Student: The target is bacterial AMP nucleosidase, and the site is a mostly helical surface where nonpolar side chains lie among arginines and glutamates. How does a nanobody cover the oily parts while accommodating the charges?

The target sequence is: MSVVITVFGSGRVREEDALYRGAMRFGQLLGAAGFGIATGGYSGVMEAVLRGAALYPVRRIGVVTAALSARPANPYVDELVTVHSYIERLQKLVEIGVAYILFPGGTGTLLELFAVWALRERNLLPDKPIICVGQGWQPLLQAVVEAFPEAGASRHLVRVVETPEQAFEELRQAMRRLGWTGEGARTSETLNPSKGLDDEGTMA

The starting nanobody is: QVQLVESGGGLVQPRGSLRLSCAASGFTIDNNVMSWYRQAPGKEREMVSTIITLFNIKNYSDSVKGRFTISRDNAKNTVYLHMNSLKPEDTAVYYCNAFYDGDNPWGQGTQVTVSS

Here is the predicted structure of the unmutated complex.
């Protein structure tokens, strides 16, 4: 049984943006290492990371809700989870993942960061890694702690790295410290990589 | 520009061995994800093995675990699949794949036939 990593980030970036390409690279690393991926199921980073994993036989989960949009999930979603509200969607994404990777995004991404950070701080969530990837995070988190010093006591729960490769290495190290082995990240026997590539349906 | 060329396939007896090669050009393999897939007649293409070259992290499908080994030679820009203890069910066309610049280039494939 493969473990699932929850990935958050901008829903608005496009294929030509460096952020999109970075998220896709991260998805490639996760997929090749045998990690499943959960996202909010729509566009931007949510699409890019699943696209990067699409050739590998890993779970690609999208958690969607009609409360946000009637739009279909992106074409790289392999396993659709439908919930009824925005908050339920966040709760499900937090529940599914054994770790949280956050690329830059908007207020929705910030909500997701502070949700997992606060839950970890209050011991309401297991010791699941929280890793922010990319430029902008370090100065943002510094400003948060300067403005709200109480957040400083638990700031160590949030790791910041610059690149998708660094995020992958940080994730691997954190997972090993928590007792997850390479076997927990291995490819499931029941996944067929060509099925995601040979969808006779509408994915082109 | 980007090209993958597989070689080393052939006819082999059960419990025999083969080494497949995938020579890459147009990009370097040293910071890439390189993979082997196979497709048997009438079946869908399936993943056999991957290597994340930067970290030397290797994965295998359960059907080949313990029998096949993926490796690489960065100086030759080449990835290998060492196939041991071959079985008739390993008969397939074997394809090399890379993830490069948002694309997934494929080679032309090399046939491996294990006599029954």
């Amino acid at each position: 049984m493969s473990v699932v990593i929850t990935v958050f980030g901008s829903g608005r970036v496009r294929e030509e943006d460096a952020l999109y390409r970075g998220a896709m690279r991260f998805g490639q690393l996760l997929g090749a290492a045998g990690f499943g991926i959960a996202t909010g199921g729509y566009s931007g980073v949510m699409e890019a990371v699943l696209r990067g994993a699409a050739l590998y036989p890993v779970r690609r989960i999208g958690v969607v809700t009609a409360a946000l949009s009637a739009r279909p999930a992106n074409p790289y979603v392999d396993e659709l989870v439908t919930v009824h509200s925005y908050i339920e969607r966040l709760q499900k994404l937090v529940e599914i993942g054994v770790a949280y990777i956050l690329f830059p995004g908007g207020t929705g991404t910030l909500l997701e960061l502070f949700a997992v950070w606060a839950l970890r701080e209050r011991n309401l969530l297991p010791d699941k890694p929280i890793i922010c990837v990319g430029q902008g995070w370090q100065p943002l988190l510094q400003a948060v702690v300067e403005a709200f010093p109480e957040a400083g006591a638990s700031r160590h729960l949030v790791r910041v790295v610059e690149t998708p490769e660094q995020a992958f290495e940080e994730l691997r190290q954190a997972m090993r410290r928590l007792g997850w082995t390479g076997e927990g990240a291995r490819t499931s026997e029941t996944l067929n990589p060509s099925k995601g590539l040979d969808d006779e349906g509408t994915m082109a | 520009q980007v090209q993958l060329v597989e070689s080393g396939g052939g006819l082999v007896q059960p419990r025999g061995s083969l080494r497949l090669s995938c020579a890459a050009s147009g990009f370097t393999i040293d910071n890439n994800v390189m993979s082997w897939y196979r497709q048997a007649p009438g079946k869908e293409r399936e993943m056999v093995s991957t290597i994340i070259t930067l970290f030397n992290i290797k994965n295998y499908s359960d059907s080949v675990k313990g029998r096949f080994t993926i490796s690489r030679d960065n100086a030759k820009n080449t990835v290998y699949l060492h196939m041991n203890s071959l079985k008739p069910e390993d008969t397939a066309v074997y394809y090399c794949n890379a993830f490069y610049d948002g694309d997934n280039p494929w080679g032309q494939g090399t046939q491996v036939t294990v006599s029954s």

Tutor: Initially, its CDR2 lies against target L29, A32, F168 and their neighbours, CDR1 reaches target R25 and Q28, and CDR3 and framework residues meet target L55. Numbering runs sequentially along each chain, without an antibody scheme. All structures and binding changes here are computed predictions, unconfirmed by measurement. Each variant is made from, and compared with, the best design so far, called the template.

Student: Does I57V, in CDR2, weaken binding?

Tutor: No, it is predicted to strengthen it greatly, and becomes the template. Isoleucine rests against target F168 and R172; valine, one carbon smaller, keeps only R172, and the binder shifts. The shorter side chain may allow a better overall fit.

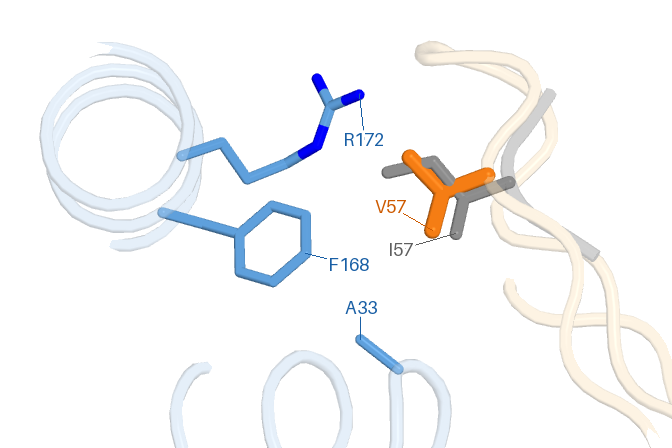
I57V near target A33, F168 and R172, with the old side chain gray, the new one orange and target residues blue. Dashes in these pictures mark polar contacts in a single prediction; the text follows the consensus of the predictions, so the two can differ.

Student: Would T50Y+I52G bind better or worse than the template?

Tutor: Far worse, by prediction. In the template's CDR2, T50 hydrogen-bonds to the target's A32 backbone, and I52 nestles against target L29, A32 and F168. The variant cannot be placed reliably. Tyrosine may crowd the site while glycine leaves a cavity, but their effects cannot be separated.

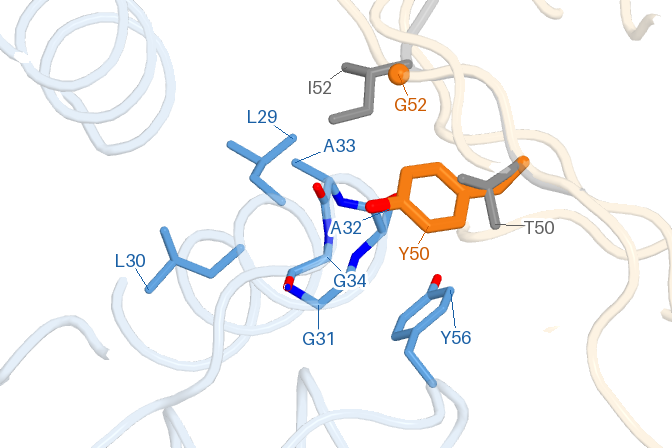
T50Y+I52G overlaid on the template's pose, with target L29 through G34 and Y56.

Student: True or false: F99Y makes a weaker binder.

Tutor: True, it is predicted to be much weaker. F99, in CDR3, lies against target R25 and Q28, whereas the variant has no dependable pose. Tyrosine adds only a hydroxyl, which perhaps finds neither room nor a partner.

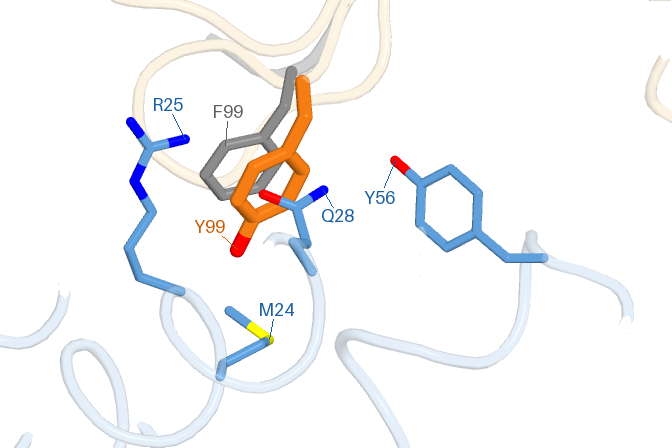
F99Y overlaid on the template's pose, with target M24, R25, Q28 and Y56.

Student: Does V33I reduce the binder's hold?

Tutor: No, the modelled hold becomes firmer, and the mutation is kept. This CDR1 valine only grazes the target, while isoleucine reaches target Q28, L29 and A32. Binder F99 also gains target L55. The fuller packing seems to outweigh binder N31 losing its hydrogen bond to target R25 and binder N104 loosening from L55.

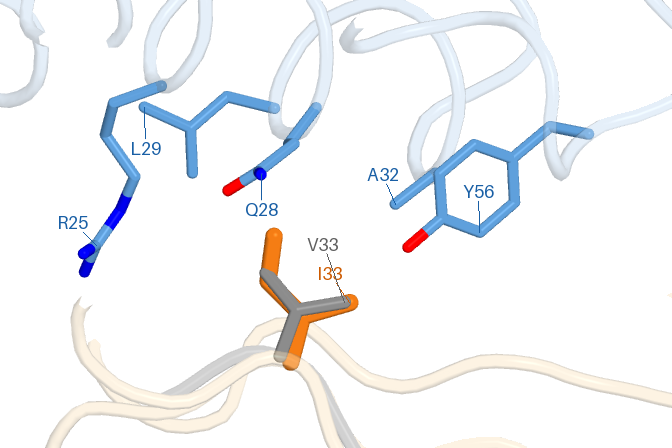
V33I with target R25, Q28, L29, A32 and Y56.

Student: Would it bind better or worse after N104R?

Tutor: Much worse, the prediction says. N104, in CDR3, just brushes target L55, and with arginine no convincing complex emerges. A long, charged side chain may fit poorly there, though so light a contact hardly explains the size of the loss.

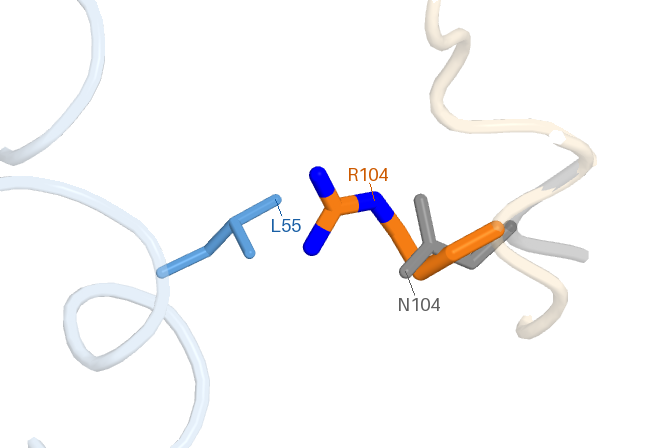
N104R overlaid on the template's pose, with target L55.

Student: Up, down or flat: how does N32G+N104P affect binding?

Tutor: Down, as computed. In CDR1, N32 has no lasting contact, and glycine merely skims target R25. Proline brushes target L55 as asparagine does. Binder N31 gains a backbone hydrogen bond to R25, but binder I33 and Y37 lose their packing against target A32 and L55, respectively. Both mutations alter backbone flexibility, so either could disturb the loops.

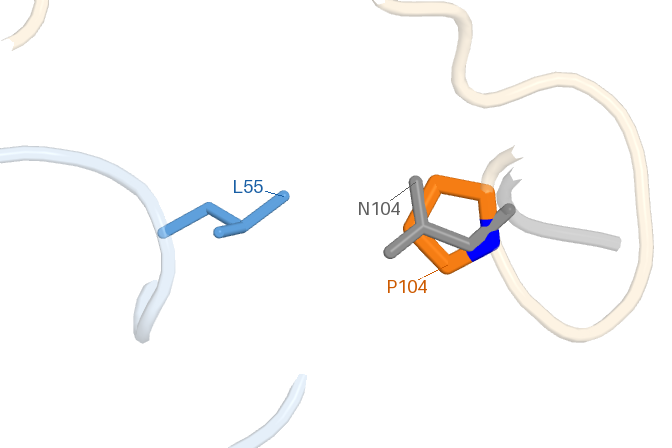
N104P with target L55.

Student: Does G102Y weaken binding?

Tutor: No, predicted binding looks about the same, so the template stays. The CDR3 glycine has no steady partner, while tyrosine meets target R21 and M24. However, the binder shifts, and its T50 loses both the hydrogen bond to target A32 and contact with target Y56. Gains and losses may cancel.

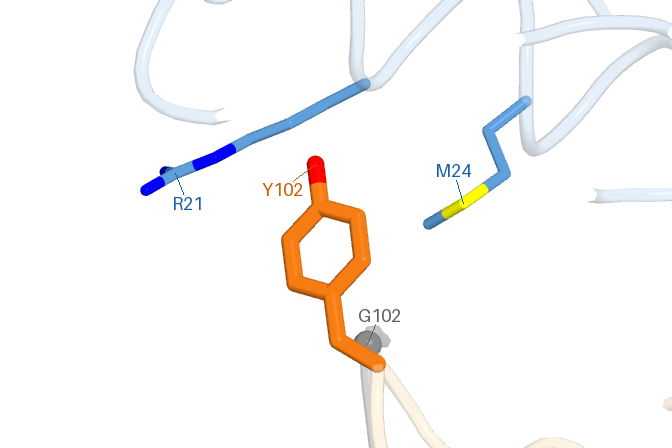
G102Y with target R21 and M24.

Student: Would N59A+F99H bind better or worse than the template?

Tutor: It is expected to bind far worse. In the template, CDR2's N59 lightly touches target A32, A33 and G34, while F99 sits against target Q28, L55 and Y56. The variant's placement is uncertain. Histidine, like tyrosine, puts a more polar ring at 99, a plausible cause, though N59A may contribute.

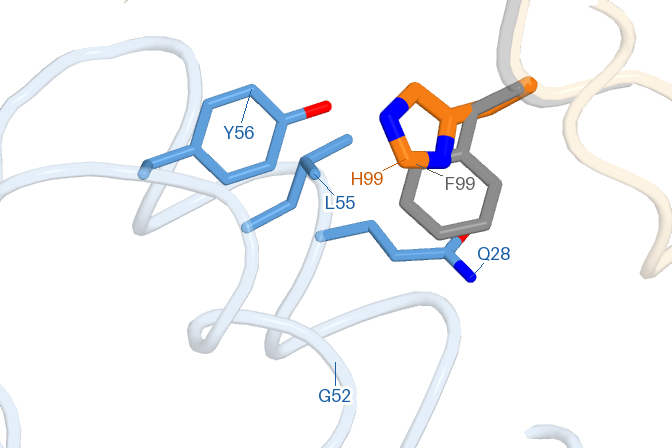
F99H overlaid on the template's pose, with target Q28, G52, L55 and Y56.

Student: True or false: I52H makes a weaker binder.

Tutor: True, far weaker in the prediction. Isoleucine covers target L29, A32, A33 and F168, and histidine yields no trustworthy pose. That patch is nonpolar, so it probably cannot repay a polar ring for giving up water.

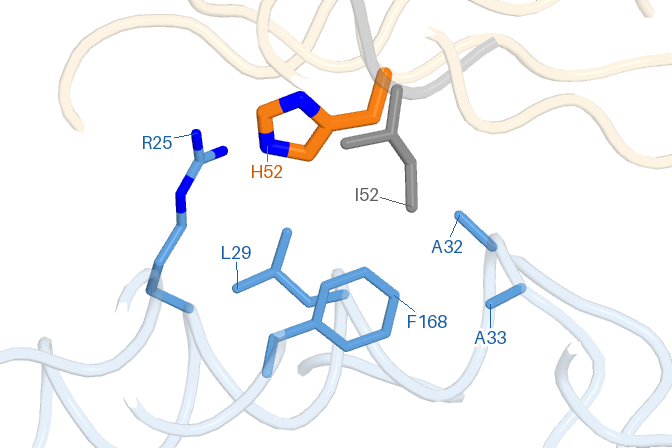
I52H with target R25, L29, A32, A33 and F168.

Student: Does V57D reduce the hold on the target?

Tutor: Yes, the computed hold is reduced. Aspartate replaces valine's packing against target R172 with a salt bridge, but the binder moves and its T50 loses the hydrogen bond to target A32. The charge pair apparently does not cover the cost of shedding water and repositioning.

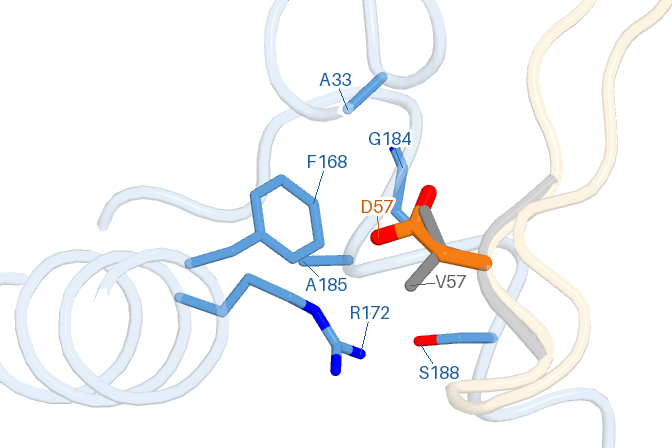
V57D, with the template overlaid on the new pose, near target A33, F168, R172, G184, A185 and S188.

Student: Would binding be better or worse after N31F+I52P?

Tutor: Far worse, as modelled. Binder N31 only grazes target R25, whereas I52 covers the nonpolar patch, and the variant finds no reliable arrangement. Proline could remove that packing and distort CDR2, but the phenylalanine in CDR1 cannot be ruled out.

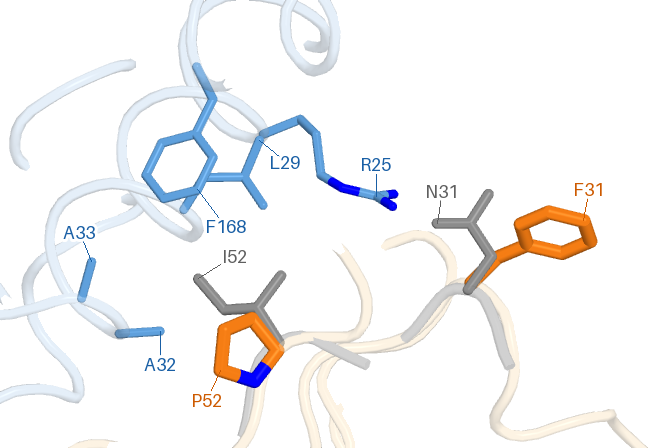
N31F+I52P overlaid on the template's pose, with target R25, L29, A32, A33 and F168.

Student: Up, down or flat for N32A+N56D+K58T?

Tutor: Up, by prediction, and all three enter the template. Binder positions 32 in CDR1 and 56 in CDR2 make no stable contact before or after, and 58 stays at the fringe of target E183. Binder T50 even loses its hydrogen bond to target A32 and its contact with target Y56. The contacts do not explain this gain.

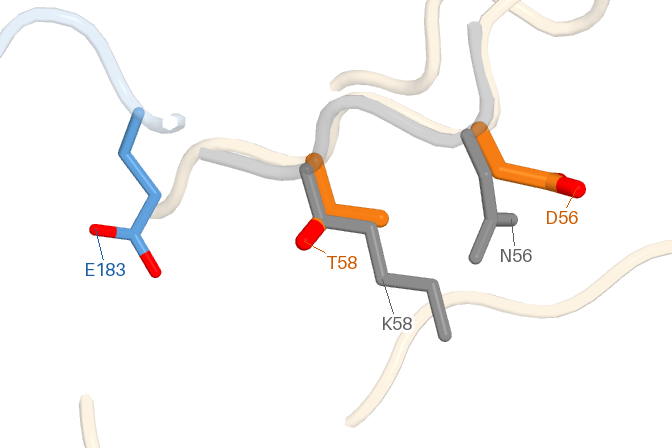
N56D+K58T with target E183.

Student: Does F99P+G102L weaken binding?

Tutor: No, it is predicted to strengthen it, and both are carried forward. Proline keeps phenylalanine's contacts with target Q28 and L55 but gives up Y56. Leucine reaches target E15 and R21, where glycine offers nothing. Binder D101 gains a salt bridge to R21, and binder N104 settles against L55 as framework Y37 and W106 lose their packing there. Binder I33 trades target A32 for R25. CDR3 may be seating differently, but neither mutation can take the credit alone.

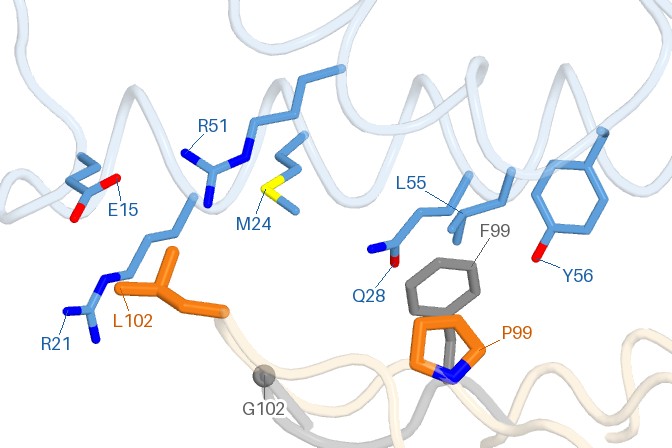
F99P+G102L with target E15, R21, M24, Q28, R51, L55 and Y56.

Student: Would L54S+N104T bind better or worse than the template?

Tutor: Far worse, according to the prediction. CDR2's L54 leans on target E165 and CDR3's N104 on target L55, and neither replacement holds a steady contact. Binder L102 also slips from target E15 and R21 to M24. Losing support in both loops is a likely explanation.

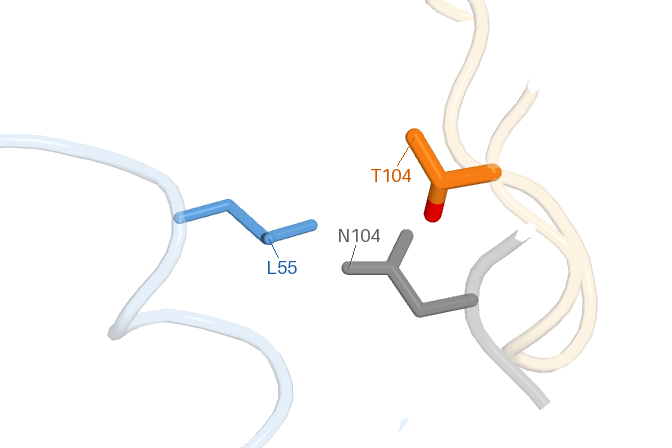
N104T with target L55.

Student: True or false: A32D+I33L in the binder makes it weaker.

Tutor: True, predicted binding falls sharply. Aspartate turns alanine's faint contact with target R25 into a salt bridge. Leucine keeps target Q28 and L29 but loses isoleucine's contact with R25, and binder L102 exchanges target R21 for M24. The new charge, the altered branching or both may spoil the fit.

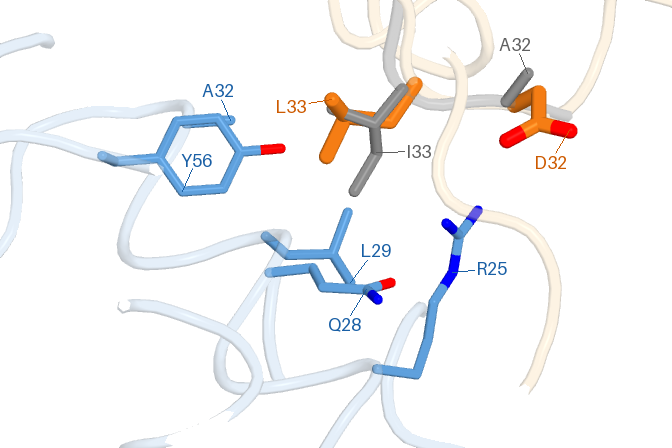
Binder A32D+I33L with target R25, Q28, L29, A32 and Y56.

Student: Which design comes out best overall?

Tutor: The one carrying N32A+V33I+N56D+I57V+K58T+F99P+G102L. It is predicted to bind far better than the start, with a confidently modelled interface.

Its sequence is: QVQLVESGGGLVQPRGSLRLSCAASGFTIDNAIMSWYRQAPGKEREMVSTIITLFDVTNYSDSVKGRFTISRDNAKNTVYLHMNSLKPEDTAVYYCNAPYDLDNPWGQGTQVTVSS

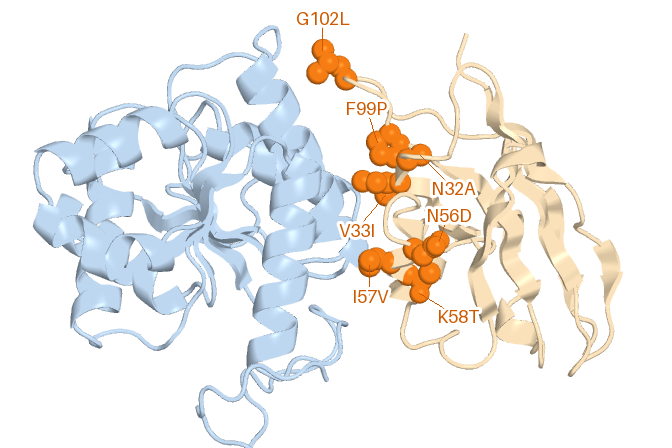
The final complex, with the target pale blue, the binder pale orange and side chains that differ from the start as orange spheres.

Student: So what does this target want from a binder?

Tutor: The predictions favor closely fitted nonpolar side chains. Binder I33 lies against target R25, Q28 and L29, and binder I52 against target L29, A32 and F168. Binder L54 and F55 cover the helix around target E165, with a compact valine at 57 beside target R172.

In CDR3, they favor P99 together with L102, spanning target Q28, L55, E15 and R21, and keeping N104 beside L55. Polar contacts complete the interface: binder Y37 and N59 hydrogen-bond to the target backbone, while binder D101 and K65 pair with target R21 and E183.

They disfavor replacing I52, putting polar rings at 99 and changing N104, although several of those mutations appear only in combination. They also caution against trading packing for a salt bridge, since both variants that introduce an aspartate against a target arginine are predicted to bind worse.